# Side-chain changes in a minibinder against a bacterial DUF503 domain-containing protein

The target was a bacterial DUF503 domain-containing protein.

Target sequence: MVIGAATFELEITDGVTLKDKRQVVRSLLDRLRHQLRVAAAEVDDLNSRQFATIAVVTVSNKDAVVHRTLAYANTLVTSEPRVQVMDFRTEIL

Starting binder sequence: MVEEFKKFLLSIIEKILEKYVSPPMRPKFKSVALDEAEKFVSIFKDLIEKYNLSEEEEEDLFIALASEFVVFLLAYASKLKKEDEKEKKNS

Backbone model:
Amino acid sequence: MVIGAATFELEITDGVTLKDKRQVVRSLLDRLRHQLRVAAAEVDDLNSRQFATIAVVTVSNKDAVVHRTLAYANTLVTSEPRVQVMDFRTEIL
Amino acid sequence: MVEEFKKFLLSIIEKILEKYVSPPMRPKFKSVALDEAEKFVSIFKDLIEKYNLSEEEEEDLFIALASEFVVFLLAYASKLKKEDEKEKKNS
């Protein structure tokens, strides 16, 4: 079993309130979970109106599948117009 | 399969401790992580016993729960990092 984890540090470019930020983040997490076989959650900056840190985790018997899933997760997150990716990190655990 | 799942979660704890948790915070992290692992193992066991899952369905459940467990640990490691930084300022 190979565990891949990706961490995205995001700036919310379109929100004014904490409620606005949370709607954007929830939408993004839902799309990640729905389109990919991943676990995803906001893991830091929970009370920030401007910033969010999300983690995306996938597990597979195949290293190539882990890498492709995390690459597609990055494409999905970077394609979201309401956020700017400030930092992206990956780890194989 | 239940025992295999438990062993896998325990190995995850050690990997995350090593990469994401500062040495002073490791005992607190490990205590919480072990308690949470027990809950995930219980969920896995209950679902396998309640439903007549195929081998493929058991593997899917294994992967899904392990992935959620890792997400929990990463979130908790981040929380402890913030608590550690705050304590250093107050010391």

Every structure and binding effect described here is a computational prediction, not a measurement.

## Step 1: I12->V

Where I12->V was made, predicted affinity was preserved. In the binder's first helix, I12 had packed against target I3, which the shorter valine only grazed. Losing one methyl group seemed tolerable, but the parent sequence kept I12.

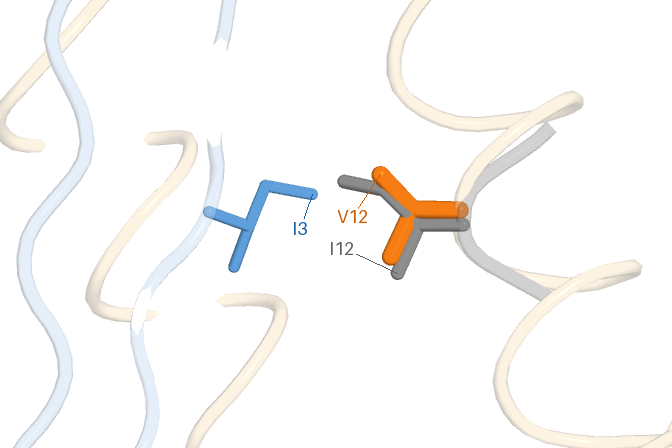
Binder I12->V beside target I3, with the old side chain in gray, the new one in orange and target residues in blue. Throughout, dashed lines are the polar contacts of just the one model drawn; the description keeps to bonds found in a majority of the models.

## Step 2: I12->A/E59->Y/E68->F

Edited by I12->A/E59->Y/E68->F, the binder was predicted to bind far less strongly. Binder I12 had rested on target I3, while in the third helix E59 had hydrogen-bonded to target N61 and E68 had lain against target A39. The variant had no reliable modelled pose, so the loss could not be traced to any one change. All were discarded.

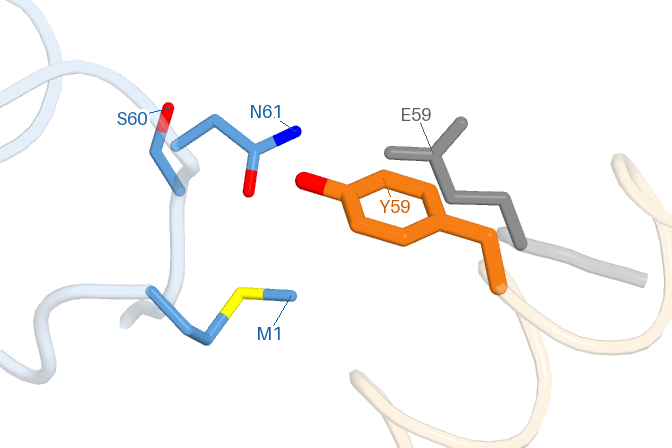
Binder E59->Y with target M1, S60 and N61.

## Step 3: I12->L

Variant I12->L behaved as a compromised binder in the predictions and was dropped. Its placement became uncertain, leaving no trustworthy contact to compare with isoleucine's against target I3. Leucine is the same size but branches farther from the backbone. Since valine had been tolerated, branching near the backbone may have suited this spot.

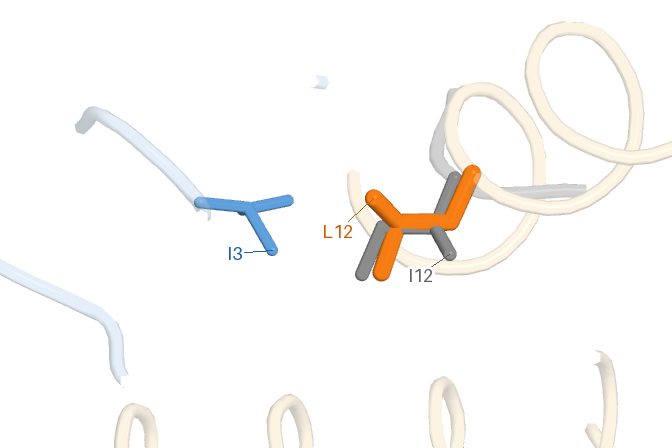
Binder I12->L next to target I3.

## Step 4: E68->A

With E68->A, computed affinity fell sharply, and the parent sequence kept E68. The glutamate had packed against target A39, and with alanine no dependable pose emerged. A charged side chain can pack through its methylene groups, though that modest contact hardly explained so large a loss. Replacing E68 might also have contributed to the result in step 2.

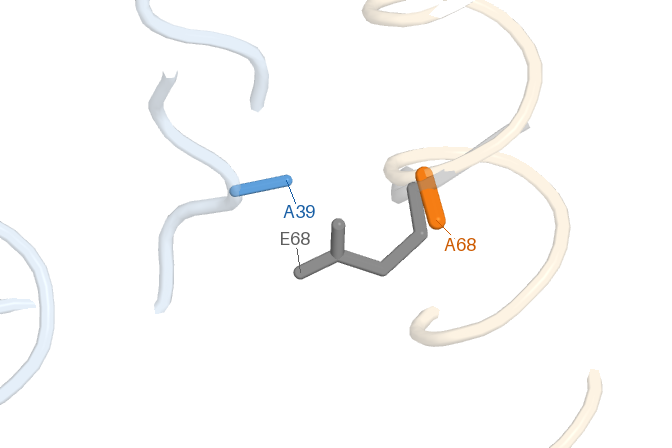
Binder E68->A alongside target A39.

## Step 5: S67->Q

Carrying S67->Q, the binder was expected to bind far more strongly. In the third helix, the short serine had only skimmed target A39, V57, T58 and V59. Glutamine packed against all of these and target V38, and hydrogen-bonded to the backbone of target V59.

Its length probably let it fill the space over these strands while its amide reached a main-chain partner. This variant became the parent sequence.

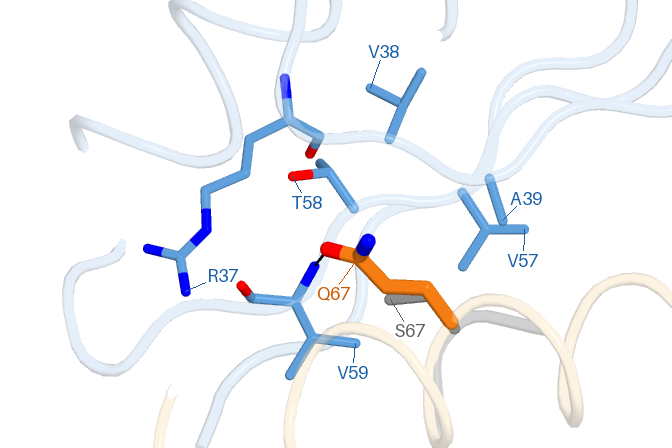
Binder S67->Q among target R37, V38, A39, V57, T58 and V59.

## Step 6: Y20->W/E59->K/V70->S

Variant Y20->W/E59->K/V70->S was modelled as a badly compromised binder and was set aside. Binder Y20 had hydrogen-bonded to target E91, whereas tryptophan only packed against target E91 and L93. Lysine at binder position 59 lost the glutamate's faint contact with target M1 and N61. Binder V70 had covered target I3 and V57, but serine reached only V57.

Binder K19 also lost its packing on target E91 and its hydrogen bond to the target I92 backbone. Both polar and hydrophobic losses could have mattered.

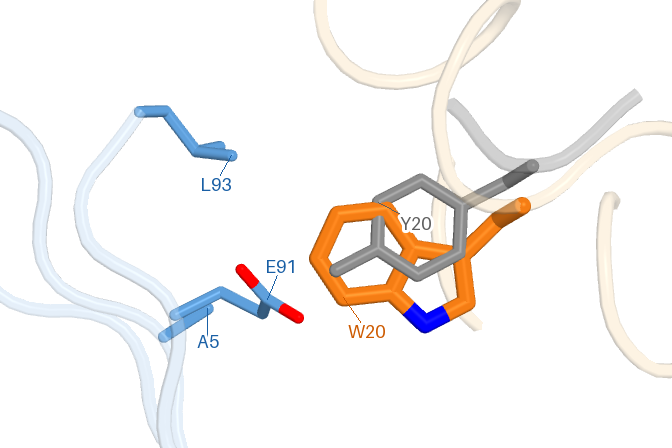
Binder Y20->W with target A5, E91 and L93.

## Step 7: E59->L

Predicted affinity held steady when E59->L was made. In this parent sequence, binder E59 only brushed target M1 and N61, and leucine did the same. Trading a charge for a hydrocarbon had little effect, suggesting a peripheral position. E59 stayed.

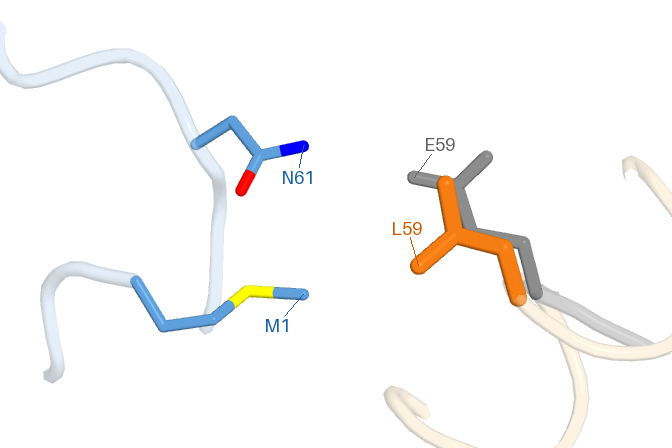
Binder E59->L near target M1 and N61.

## Step 8: Q67->M

After Q67->M, the binder was predicted to hold the target far less strongly. Methionine still packed against target V38, V57, T58 and V59, and exchanged target A39 for R37, but the hydrogen bond to the V59 backbone disappeared. The two side chains are similar in length, so the amide probably supplied something that packing alone could not. Q67 was retained.

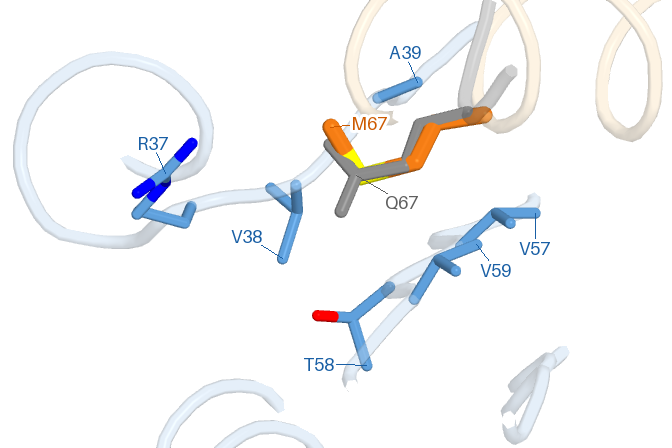
Binder Q67->M among target R37, V38, A39, V57, T58 and V59.

## Step 9: I12->L/L74->A/A75->I

Variant I12->L/L74->A/A75->I came out as a much weaker predicted binder and was rejected. Binder L12 packed on target I3, and binder I75 on target V43, as their predecessors had. Shortening binder L74 removed its light touch on target A5, A55 and V57.

Along the first helix, F8 lost target V59, K15 stopped packing on target L93, and K19 lost its bond to the target I92 backbone. The helix may have shifted. I12->L had been unfavorable in the starting sequence, but its share here was unknown.

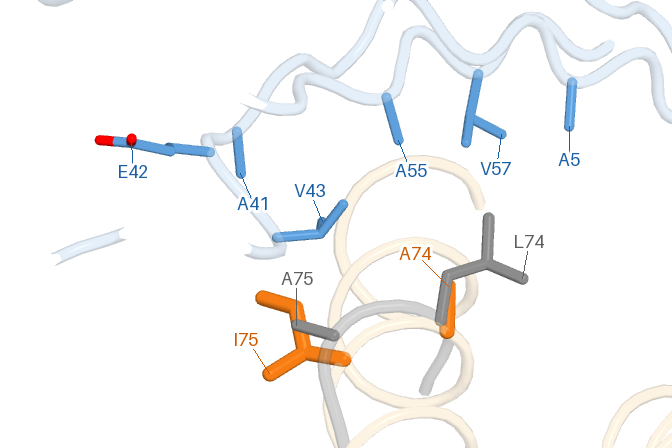
Binder L74->A/A75->I with target A5, A41, E42, V43, A55 and V57.

## Step 10: A75->E

Where A75->E was introduced, modelled affinity dropped. Both side chains packed against target V43, so the contacts did not explain the difference. One possibility was repulsion, since the target's acidic E42 and D44 flank that valine. The parent sequence kept A75.

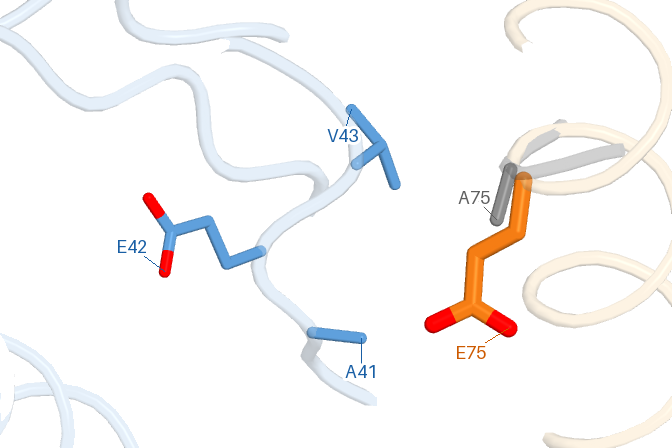
Binder A75->E facing target A41, E42 and V43.

## Step 11: F8->A/K15->H/Q67->G

With F8->A/K15->H/Q67->G, the binder was expected to bind much less strongly, and it could not be placed with confidence. Binder F8 had covered target M1, I3 and V59, and binder K15 had leaned on target L93. Glycine removed the side chain behind binder Q67's packing and hydrogen bond, and can also destabilize a helix. These effects could not be separated, and none of the changes was kept.

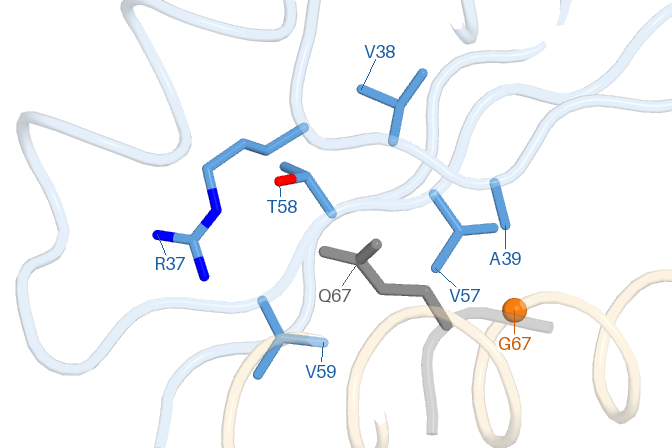
Binder Q67->G with target R37, V38, A39, V57, T58 and V59.

## Step 12: Y20->H/P27->A/K79->I

Variant Y20->H/P27->A/K79->I behaved as an improved binder in the predictions. Histidine kept binder Y20's hydrogen bond to target E91 and added packing against it, although binder K19 gave up its packing and salt bridge with that glutamate. Binder positions 27, in the second helix, and 79, in the third, had no persistent target contact before or after.

The compact polar ring may have suited E91, but the other changes could have acted through the binder's fold. All three entered the parent sequence together.

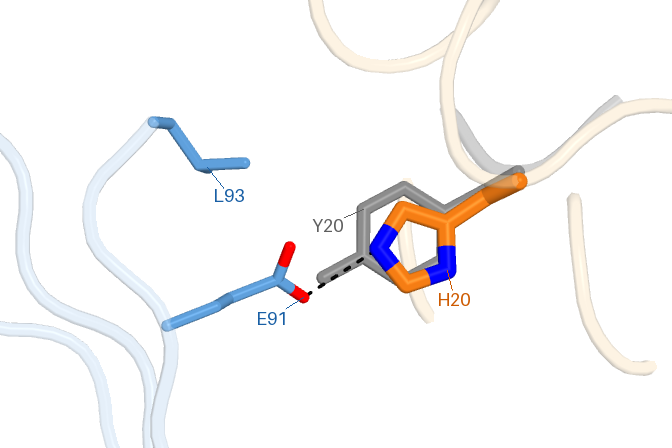
Binder Y20->H beside target E91 and L93.

## Step 13: M25->Y

Computed affinity was essentially unchanged by M25->Y. Neither side chain at this position in the binder's second helix made lasting contact with the target, so the ring apparently had nothing to engage. M25 remained.

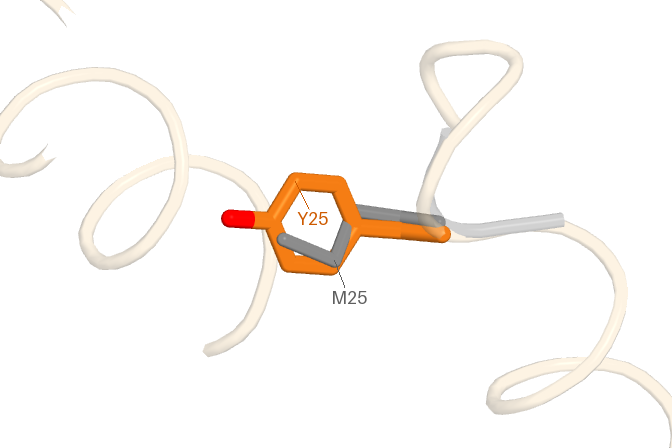
Binder M25->Y, with no target residue close enough to be drawn.

## Step 14: K19->Q/D60->Q/V70->H

Edited by K19->Q/D60->Q/V70->H, the binder was predicted to bind far more weakly, with no reliable pose. Binder K19 had hydrogen-bonded to the target I92 backbone, and binder D60 had formed a salt bridge with target R37, which neutral glutamine cannot make. Binder V70 had sat against target I3 and V57, a hydrophobic surface that might accommodate histidine poorly. No single cause was isolated, and the parent sequence stood.

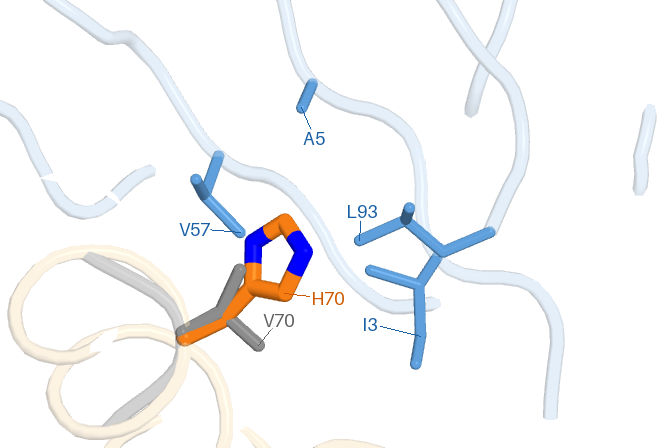
Binder V70->H laid onto the parent sequence's pose, with target I3, A5, V57 and L93.

## Step 15: V71->A

Variant V71->A was a poorer binder by prediction and was not kept. In the third helix, valine had packed against target A39, A41 and V57, which alanine scarcely reached. Binder Q67 gained a hydrogen bond to the target R37 backbone but lost its packing on target V38. The target's small alanines probably left space that needed valine's bulk.

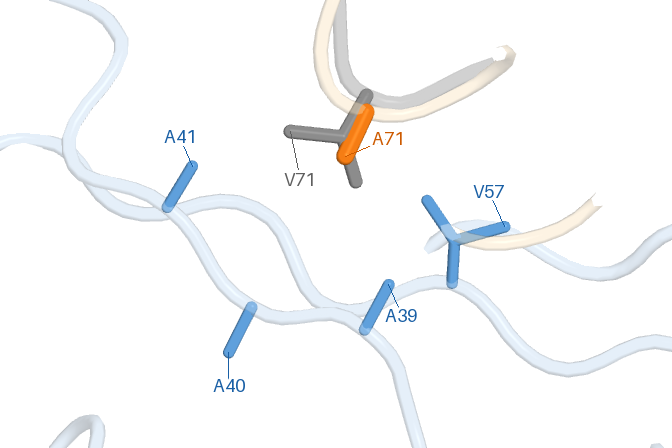
Binder V71->A over target A39, A40, A41 and V57.

## Step 16: F8->H/I16->S/S78->H

Where F8->H/I16->S/S78->H was made, predicted affinity declined. Binder H8 kept phenylalanine's contact with target M1 but lost I3 and V59, and binder S16 no longer reached target L93. Binder H78 preserved serine's hydrogen bond to target D44 and added packing on target V43.

Binder K15 also lost its bond to the target L93 backbone, and binder H20 its packing on target E91. Losses along the first helix plausibly outweighed any gain at position 78. The changes were discarded.

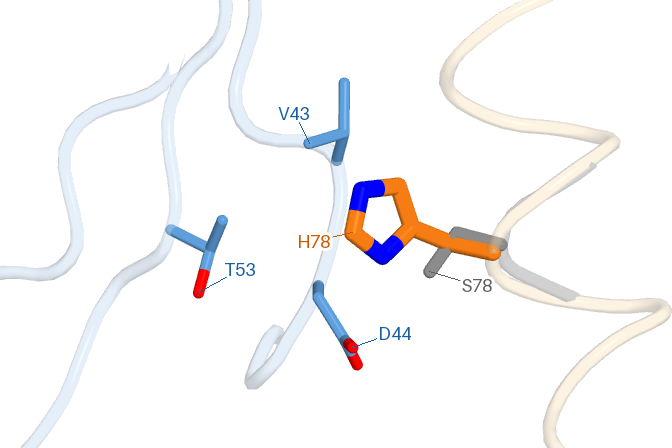
Binder S78->H with target V43, D44 and T53.

## Step 17: A75->R

Given A75->R, the binder was expected to bind about as strongly as before, and A75 stayed. Arginine packed against target V43, as alanine had. Its tolerance suggested that glutamate's problem in step 10 had been negative charge rather than size, although the positive charge brought no clear gain.

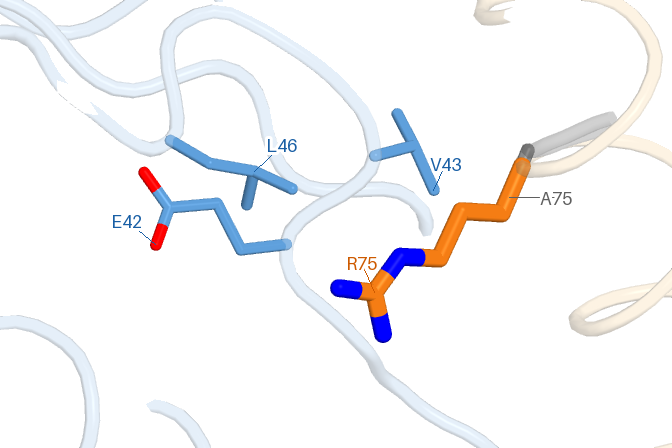
Binder A75->R near target E42, V43 and L46.

## Step 18: K15->R/K19->L/K82->Y

Variant K15->R/K19->L/K82->Y was predicted to be roughly equivalent to the parent sequence and was not adopted. Binder R15 kept the packing on target L93 but lost the hydrogen bond to its backbone. Binder L19 lost the bond to the target I92 backbone and only grazed target E91 and L93. Binder Y82 gave up lysine's packing and salt bridge with target D44. These polar contacts at the edges seemed dispensable, unless unseen gains offset them.

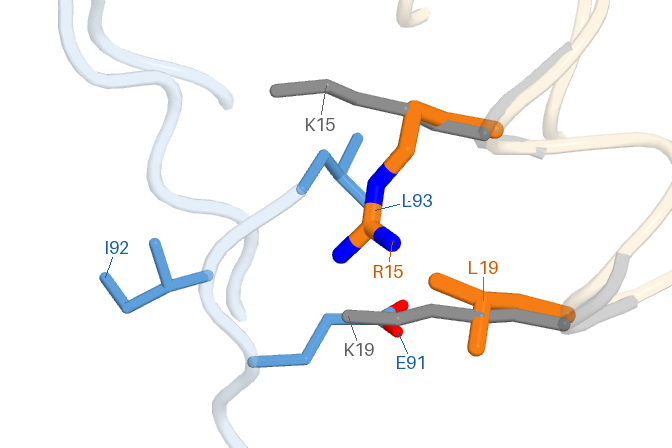
Binder K15->R/K19->L with target E91, I92 and L93.

## The resulting design

The best design carried Y20->H/P27->A/S67->Q/K79->I. It was predicted to bind far more strongly than the starting binder, with a confidently modelled interface.

Final binder sequence: MVEEFKKFLLSIIEKILEKHVSPPMRAKFKSVALDEAEKFVSIFKDLIEKYNLSEEEEEDLFIALAQEFVVFLLAYASILKKEDEKEKKNS

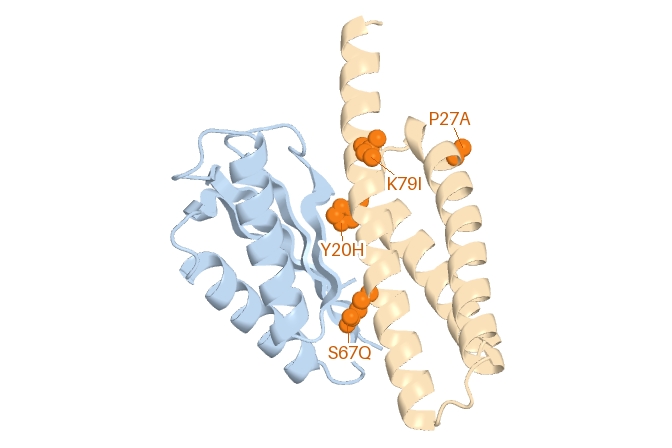
The final complex, with the target in pale blue, the binder in pale orange and side chains that differ from the start as orange spheres.

## What this target wants from a binder

The predictions favored hydrophobic coverage of the target's strands, anchored by a hydrogen bond to its backbone. The clearest preference was glutamine at binder position 67, packing against target V38, V57, T58 and V59 and bonding to the V59 main chain. Serine and methionine both did much worse. Single changes also supported valine over alanine at binder position 71, glutamate over alanine at 68 in the starting sequence, and isoleucine or valine over leucine at 12.

Binder F8, I16 and V70 covered target M1, I3, V57, V59 and L93, with F62 and I63 also resting on target M1. Variants with smaller or more polar residues at 8, 16 or 70 fared worse, though always alongside other changes. Likewise, binder H20 against target E91 was favored only as part of a group, and the pairing of binder D60 with target R37 was never tested alone.

Binder positions 25 and 59 tolerated the single changes tried, as did the lysines at 15, 19 and 82 when replaced together. Position 75 accepted alanine or arginine. The predictions argued against placing glutamate there, thinning the central hydrophobic packing, or giving up the amide at position 67.